Designing a nanobody against a fungal acylphosphatase

The target is an acylphosphatase from the Leotiomyceta fungi, an enzyme that hydrolyzes acyl phosphates.

Target sequence: MALTRVRFRVHGTVQGVSFRAFTQKRATEYGVTGWVQNSPDGRVSPPSSMDNIDQASDTEQVEGEIQGEPDLVQKLLKDVDKGPRHAHVVKLEKSDIETQEDEQSFEIRR

The binder is a nanobody of 112 residues, numbered sequentially along the chain rather than by an antibody scheme.

Starting sequence: EVQLVESGGGLVQAGGSLRLSCVASGISVSSNTMAWYRQPPGNERDWVATIYRDLTQYADSVKGRFTVSRDNAKNTLYLQMNSLEPEDTATYYCWDVLNDIWGQGTLVTVSS

The predicted pose of the binder on its target:
Amino acid sequence: MALTRVRFRVHGTVQGVSFRAFTQKRATEYGVTGWVQNSPDGRVSPPSSMDNIDQASDTEQVEGEIQGEPDLVQKLLKDVDKGPRHAHVVKLEKSDIETQEDEQSFEIRR
Amino acid sequence: EVQLVESGGGLVQAGGSLRLSCVASGISVSSNTMAWYRQPPGNERDWVATIYRDLTQYADSVKGRFTVSRDNAKNTLYLQMNSLEPEDTATYYCWDVLNDIWGQGTLVTVSS
Repeated sequence: MALTRVRFRVHGTVQGVSFRAFTQKRATEYGVTGWVQNSPDGRVSPPSSMDNIDQASDTEQVEGEIQGEPDLVQKLLKDVDKGPRHAHVVKLEKSDIETQEDEQSFEIRR
Repeated sequence: EVQLVESGGGLVQAGGSLRLSCVASGISVSSNTMAWYRQPPGNERDWVATIYRDLTQYADSVKGRFTVSRDNAKNTLYLQMNSLEPEDTATYYCWDVLNDIWGQGTLVTVSS
């Protein structure tokens, strides 16, 4: 059975609202492995201009990788895009990446 | 049509053991991600365990006491529950995770 792996990044009001715990819970329930963390740099580097739209709408970021059965990976991505109560997801970025062997869990990283 | 039928529930004393079964039709338990949930009286459904191929996952509250398994020849999912506690009292459901199909549930009551 072929697995897929997706790298994702979520922008918005997504830290301090149990987002990582929500993601881990859903991933674990779906049998999906990977990891999630609050991004150490909570924003994309601004352009050289004073006008920085990212600051107004997405000062927080959560990122991770999700691996599992393709349809369940997509199910989890839909949950992440919606987010838990009190989160406000502005943007979800994702890309397919190479799978990893023998991954057994979904971990919260710091 | 997909159908899941749980059985094996009943009354058991604390410290005891019980094995639940979930017989599936219309899907194969060997190829689908399957899970057990439970609903304690007056509470929401709580996740218990998930099995997909060789991967098993358990809620912290049951880890080391419960084991999910399956018998592909009988198309049946099992939940072996050991060292039962009154807090394990609930209606137990099996769930086809992808198709969002639930069984009717089987009641487990653990007396002190």

The site on the target spans two helical patches, one bearing Thr28, Glu29 and Tyr30, the other Asp71, Leu72 and Lys75, with loop residues such as Gly31, Glu69 and Gln104 nearby. The nanobody meets it with its three binding loops (CDR1 to CDR3) and framework residues Tyr37 and Trp47. Every structure and outcome described here is computed, not measured. Each mutant is compared with the parent sequence, the best design up to that point, and edits always refer to binder residues.

The first mutant is Tyr52Leu, in CDR2, where the tyrosine packs against target Glu69. The calculation disfavors it. No reliable pose emerges, but leucine cannot hydrogen bond and is plausibly a poor neighbor for a carboxylate.

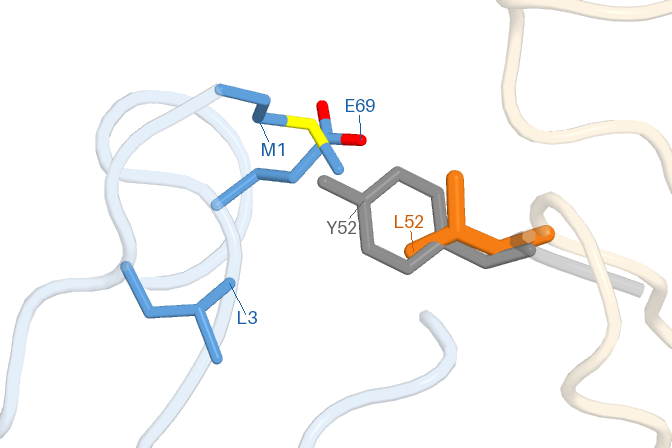
Tyr52Leu near target Met1, Leu3 and Glu69, with the old side chain in gray, the new one in orange and target residues in blue. These views use one predicted model apiece and draw its polar contacts as dashes; the discussion ignores those that don't recur across predictions.

Ser31Ile changes a CDR1 serine that only grazes target Met1. This edit is predicted to destabilize the complex. The binder's placement becomes uncertain, and so faint an original contact does little to explain why.

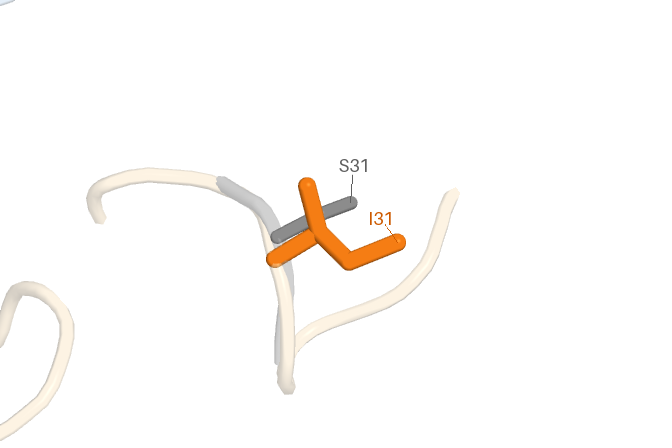
Ser31Ile, with no target residue near enough to be drawn.

Next comes Thr33Ala + Gln57Phe. Binder Thr33, in CDR1, rests on target Leu72, while Gln57, in CDR2, packs against target Thr28 and hydrogen bonds to the backbone of Gln104. The pair is favored by the calculation and becomes the parent sequence. Ala33 just brushes target Tyr30 and Leu72, and Phe57 lies against Thr28 and Gly31. Ring packing may compensate for the lost hydrogen bond, though neither edit can be credited alone.

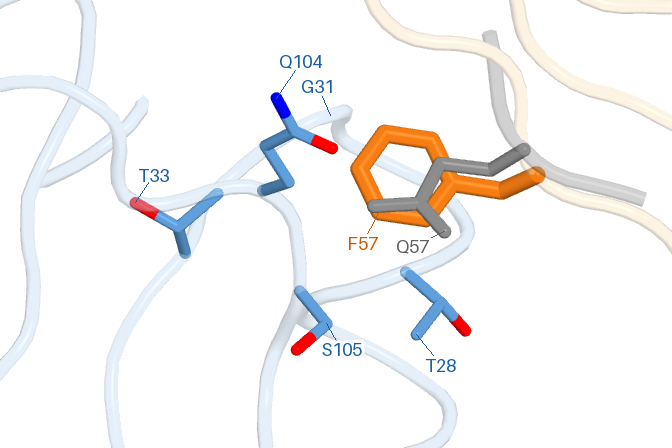
Gln57Phe with target Thr28, Gly31, Thr33, Gln104 and Ser105.

Ser30Ala alters a CDR1 residue that has no consistent contact with the target. It is predicted to stabilize the complex and is carried forward. The alanine makes no lasting contact either, but binder Ala33 now packs against target Leu72. The effect may be indirect, through the shape of the loop.

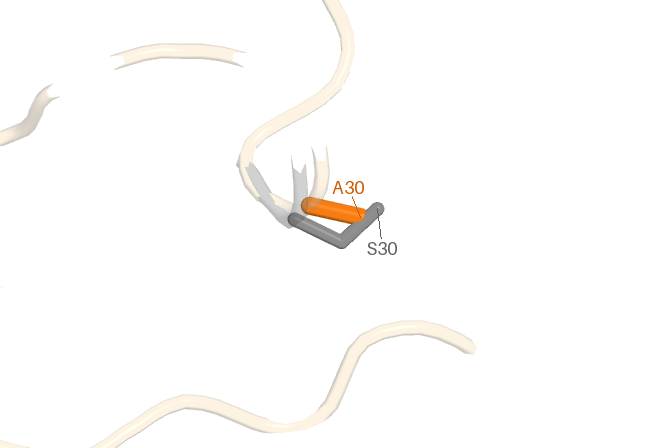
Ser30Ala, with no target residue within drawing range.

Thr50Lys replaces a CDR2 threonine that packs against target Glu29 and hydrogen bonds to its backbone. The calculation strongly disfavors this mutant and finds no dependable pose. Lysine beside glutamate looks attractive on paper, but a long chain probably cannot fit where a short hydroxyl-bearing one reaches the backbone.

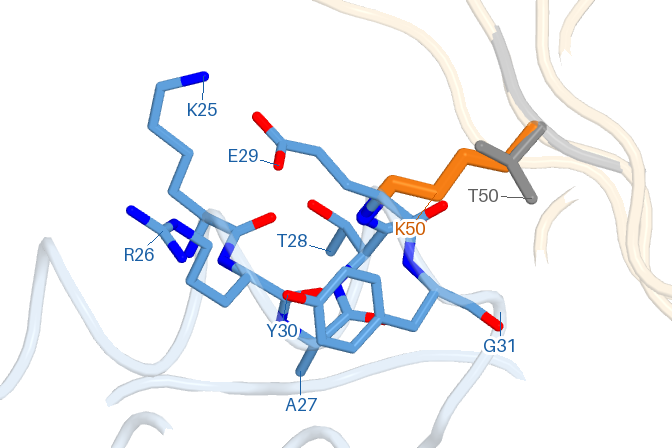
Thr50Lys laid onto the parent's pose, with target residues including Thr28, Glu29, Tyr30 and Gly31.

In Leu55Tyr, the residue replaced is a CDR2 leucine lying against target Gln104. A large destabilization of the complex is predicted. Tyrosine still packs against Gln104, so the contacts do not reveal the cause; its bulk or its hydroxyl could be responsible.

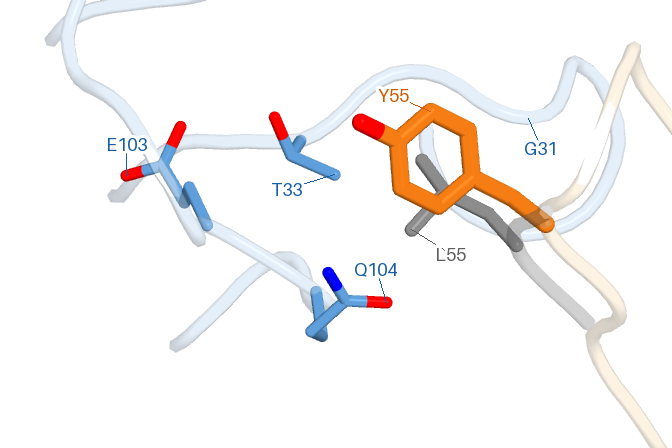
Leu55Tyr with target Gly31, Thr33, Glu103 and Gln104.

Leu55Phe puts a ring without a hydroxyl in place of the same leucine beside target Gln104. It too is heavily disfavored by the calculation. The Gln104 contact survives, but binder Ala33 loses its packing on target Leu72. The two mutants together suggest that the ring is the problem, perhaps because it shifts the binder on the site.

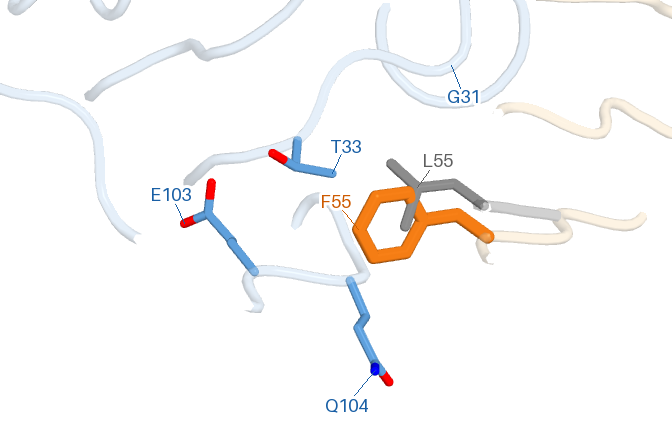
Leu55Phe with target Gly31, Thr33, Glu103 and Gln104.

Tyr52His + Leu55Tyr changes the tyrosine, now packed against target Glu69 and Leu72, together with the leucine on Gln104. The combination is predicted to destabilize the complex greatly. His52 hydrogen bonds to Glu69, and Tyr55 stays against Gln104. Since Leu55Tyr alone carries a large penalty, this result says little about histidine.

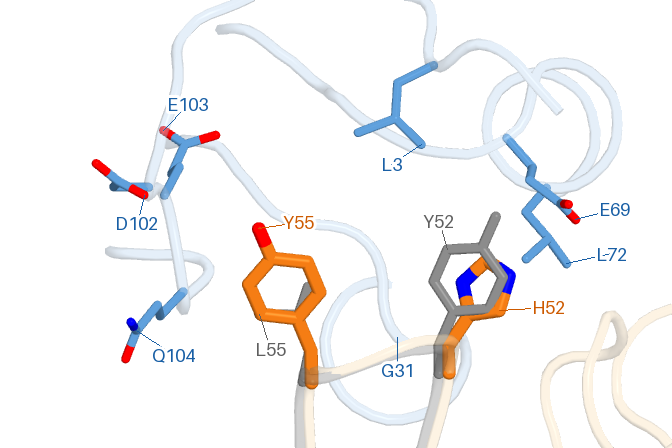
Tyr52His + Leu55Tyr with target residues including Gly31, Glu69, Leu72 and Gln104.

Ala35Thr + Leu98Ser pairs a CDR1 alanine lacking any regular target contact with a CDR3 leucine that packs against target Asp71 and Leu72. The calculation disfavors it by a wide margin. Thr35 gains a hydrogen bond to the backbone of target Glu29, but Ser98 only skims Glu69 and Leu72, and binder Ala33 comes off Leu72. Lost nonpolar cover may outweigh the new bond, although the edits are not tested separately.

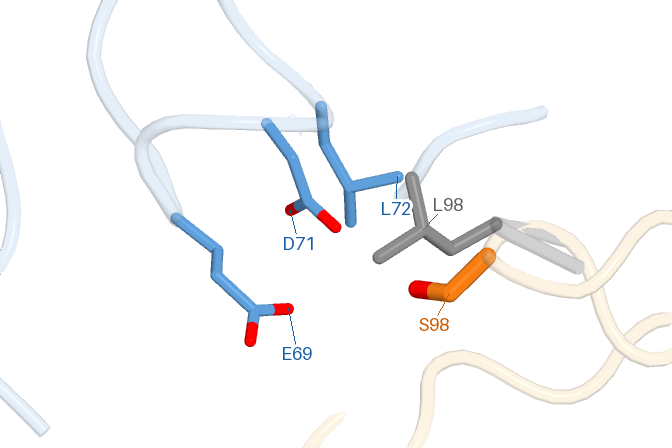
Leu98Ser with target Glu69, Asp71 and Leu72.

In Arg53Phe + Val97Tyr, the CDR2 arginine hydrogen bonds to the backbone of target Met1, and the CDR3 valine sits against target Tyr30, Leu72 and Lys75. This mutant is predicted to destabilize the complex severely. It has no trustworthy pose. Tyrosine may overfill the valine's space, and phenylalanine has no side-chain hydrogen bond donor; either could account for the result.

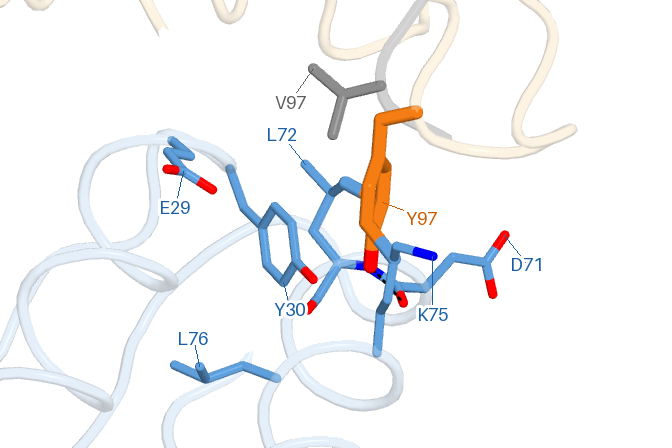
Val97Tyr with target residues including Tyr30, Leu72 and Lys75.

Ala33Gly removes the methyl group that packs against target Leu72. It is strongly disfavored by the calculation. Glycine keeps no stable contact with the target, and it probably loosens CDR1 as well. Even a very small side chain can matter.

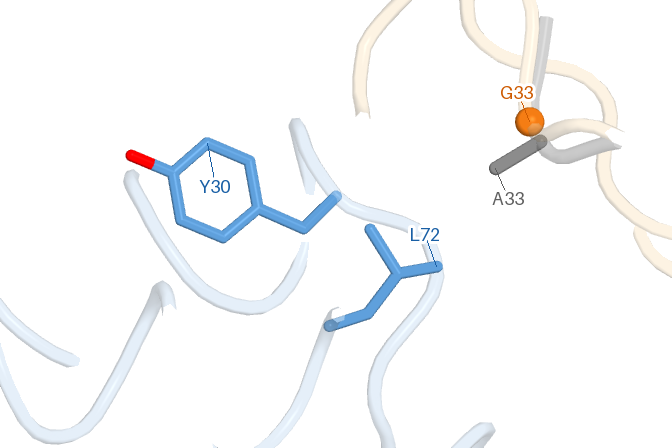
Ala33Gly with target Tyr30 and Leu72.

Arg53Trp + Phe57Ala replaces the arginine bonded to the backbone of target Met1 and the phenylalanine covering target Thr28, Gly31 and Thr33. The predicted result is a far less stable complex. The binder cannot be placed with confidence. Alanine may be too short to reach the target, or tryptophan may be a poor substitute for arginine, and this pair cannot distinguish the two.

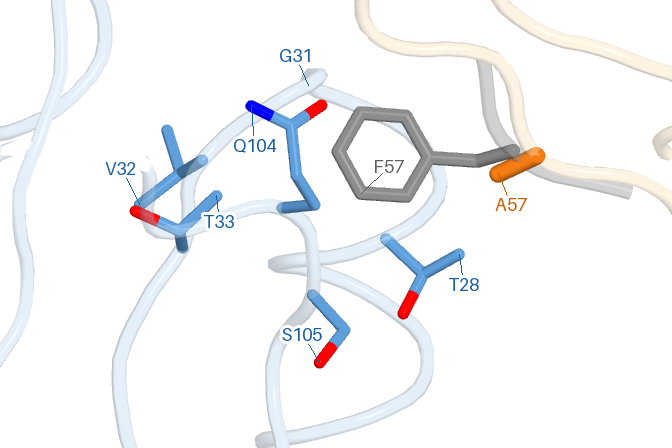
Phe57Ala with target residues including Thr28, Gly31, Thr33 and Gln104.

Val97Ile adds one carbon to the valine that touches target Tyr30, Leu72 and Lys75. The calculation disfavors the change. Isoleucine keeps Tyr30 and Leu72 but loses Lys75, and binder Ala33 no longer packs against Leu72. The space seems sized for valine, which would also fit the result with tyrosine.

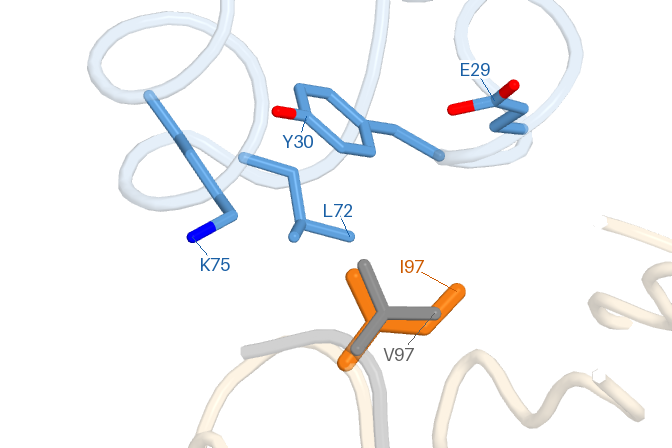
Val97Ile with target Glu29, Tyr30, Leu72 and Lys75.

Tyr52His + Phe57Asn replaces the tyrosine against target Glu69 and Leu72 and the phenylalanine against target Thr28, Gly31 and Thr33. Predicted to stabilize the complex, this mutant becomes the parent sequence. His52 hydrogen bonds to Glu69, Asn57 packs against Thr28 and bonds to its backbone, and binder Leu55 regains contact with target Gly31. Smaller polar side chains appear to suit these exposed oxygens, though the share due to each edit is unknown.

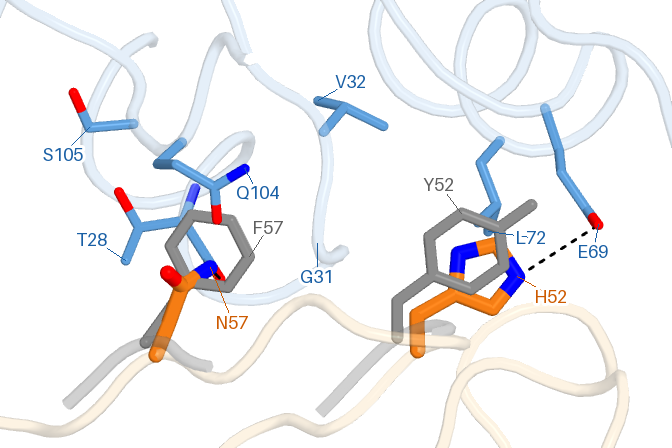
Tyr52His + Phe57Asn with target residues including Thr28, Gly31, Glu69 and Leu72.

His52Asn changes the histidine that packs against target Glu69 and hydrogen bonds to it. The calculation favors this edit, and it is kept. Asparagine retains the bond to Glu69 and adds one to the backbone of target Gly31, while binder Arg53 now packs against target Leu3. The compact amide probably has the right reach to bridge two parts of the site.

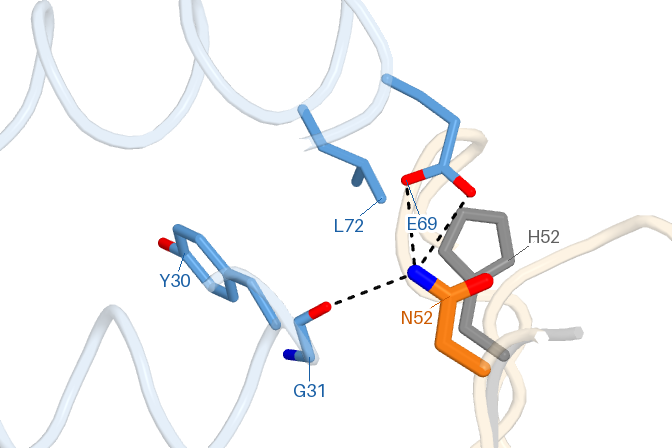
His52Asn with target Tyr30, Gly31, Glu69 and Leu72.

Leu98Ile swaps the leucine on target Asp71 and Leu72 for its isomer. Predicted stability is essentially unchanged, and the parent sequence keeps leucine. Isoleucine holds the same contacts; binder Ala33 gains packing on target Leu72, and binder Trp95 and Val97 on Lys75. Extra contacts need not bring a gain, and nonpolar bulk seems to matter more here than branching.

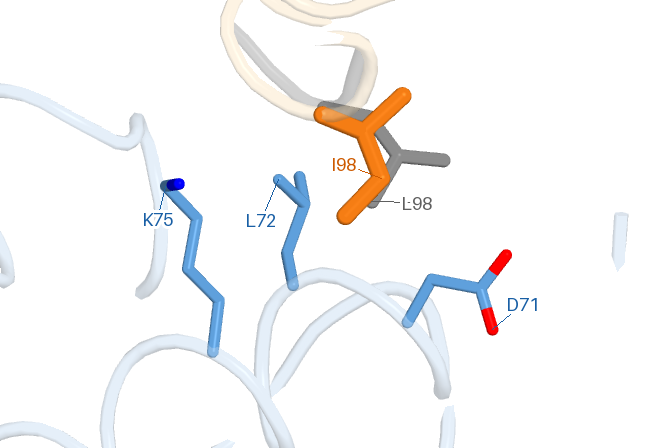
Leu98Ile with target Asp71, Leu72 and Lys75.

Asn52Arg + Leu55Phe replaces the asparagine linking target Gly31 and Glu69 and the leucine against Gly31 and Gln104. The calculation disfavors it sharply. Arg52 keeps the Gly31 bond but, despite its charge, loses Glu69. Phe55 adds contact with target Thr33 and binder Ala33 gains Leu72, yet binder Asn57 leaves target Thr28 and Arg53 leaves Leu3. The larger side chains may displace CDR2, but Leu55Phe was already costly in an earlier parent, so arginine's own effect is unclear.

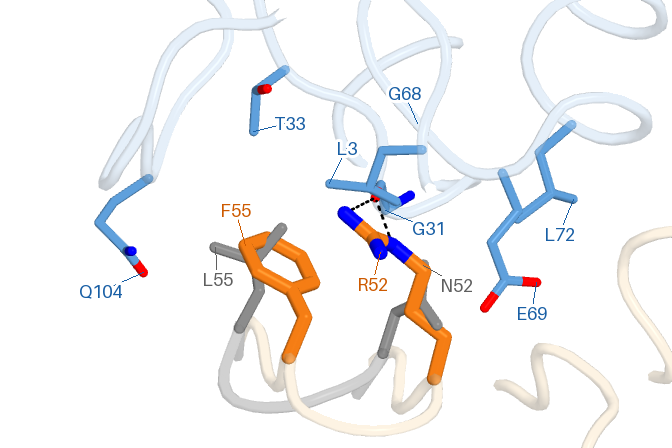
Asn52Arg + Leu55Phe with target residues including Gly31, Thr33, Glu69 and Gln104.

The best design overall is the parent sequence produced by His52Asn. It differs from the start by Ser30Ala + Thr33Ala + Tyr52Asn + Gln57Asn, is strongly favored over it by the calculation, and has a confidently predicted interface.

Final sequence: EVQLVESGGGLVQAGGSLRLSCVASGISVASNAMAWYRQPPGNERDWVATINRDLTNYADSVKGRFTVSRDNAKNTLYLQMNSLEPEDTATYYCWDVLNDIWGQGTLVTVSS

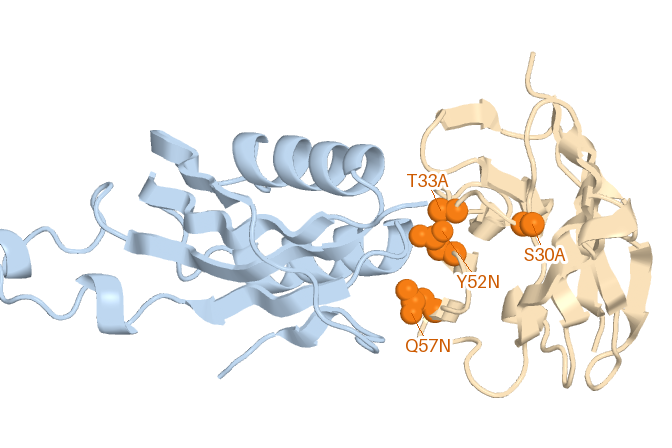
The final complex, with the target in pale blue, the binder in pale orange and side chains that differ from the start as orange spheres.

Against this target, the predictions favor short polar side chains facing exposed backbone and acidic groups. Binder Thr50 bonds to the backbone of target Glu29, Asn57 to that of Thr28, and Asn52 links Gly31 with Glu69. Binder Arg53 forms a salt bridge with target Glu69, and framework Tyr37 and Trp47 hold the Thr28 and Glu29 patch, although none of these three is tested alone.

The predictions also favor closely fitted nonpolar cover for target Tyr30 and Leu72, supplied by binder Trp95, valine at 97, and leucine or isoleucine at 98. Leucine suits binder position 55, against target Gly31 and Gln104, and alanine suits 30 and 33, even without firm contacts in the final model. They argue against rings at binder position 55, extra bulk at 97, glycine at 33, isoleucine at 31, leucine at 52 and lysine at 50. On this surface, fit appears to count for more than added size or charge.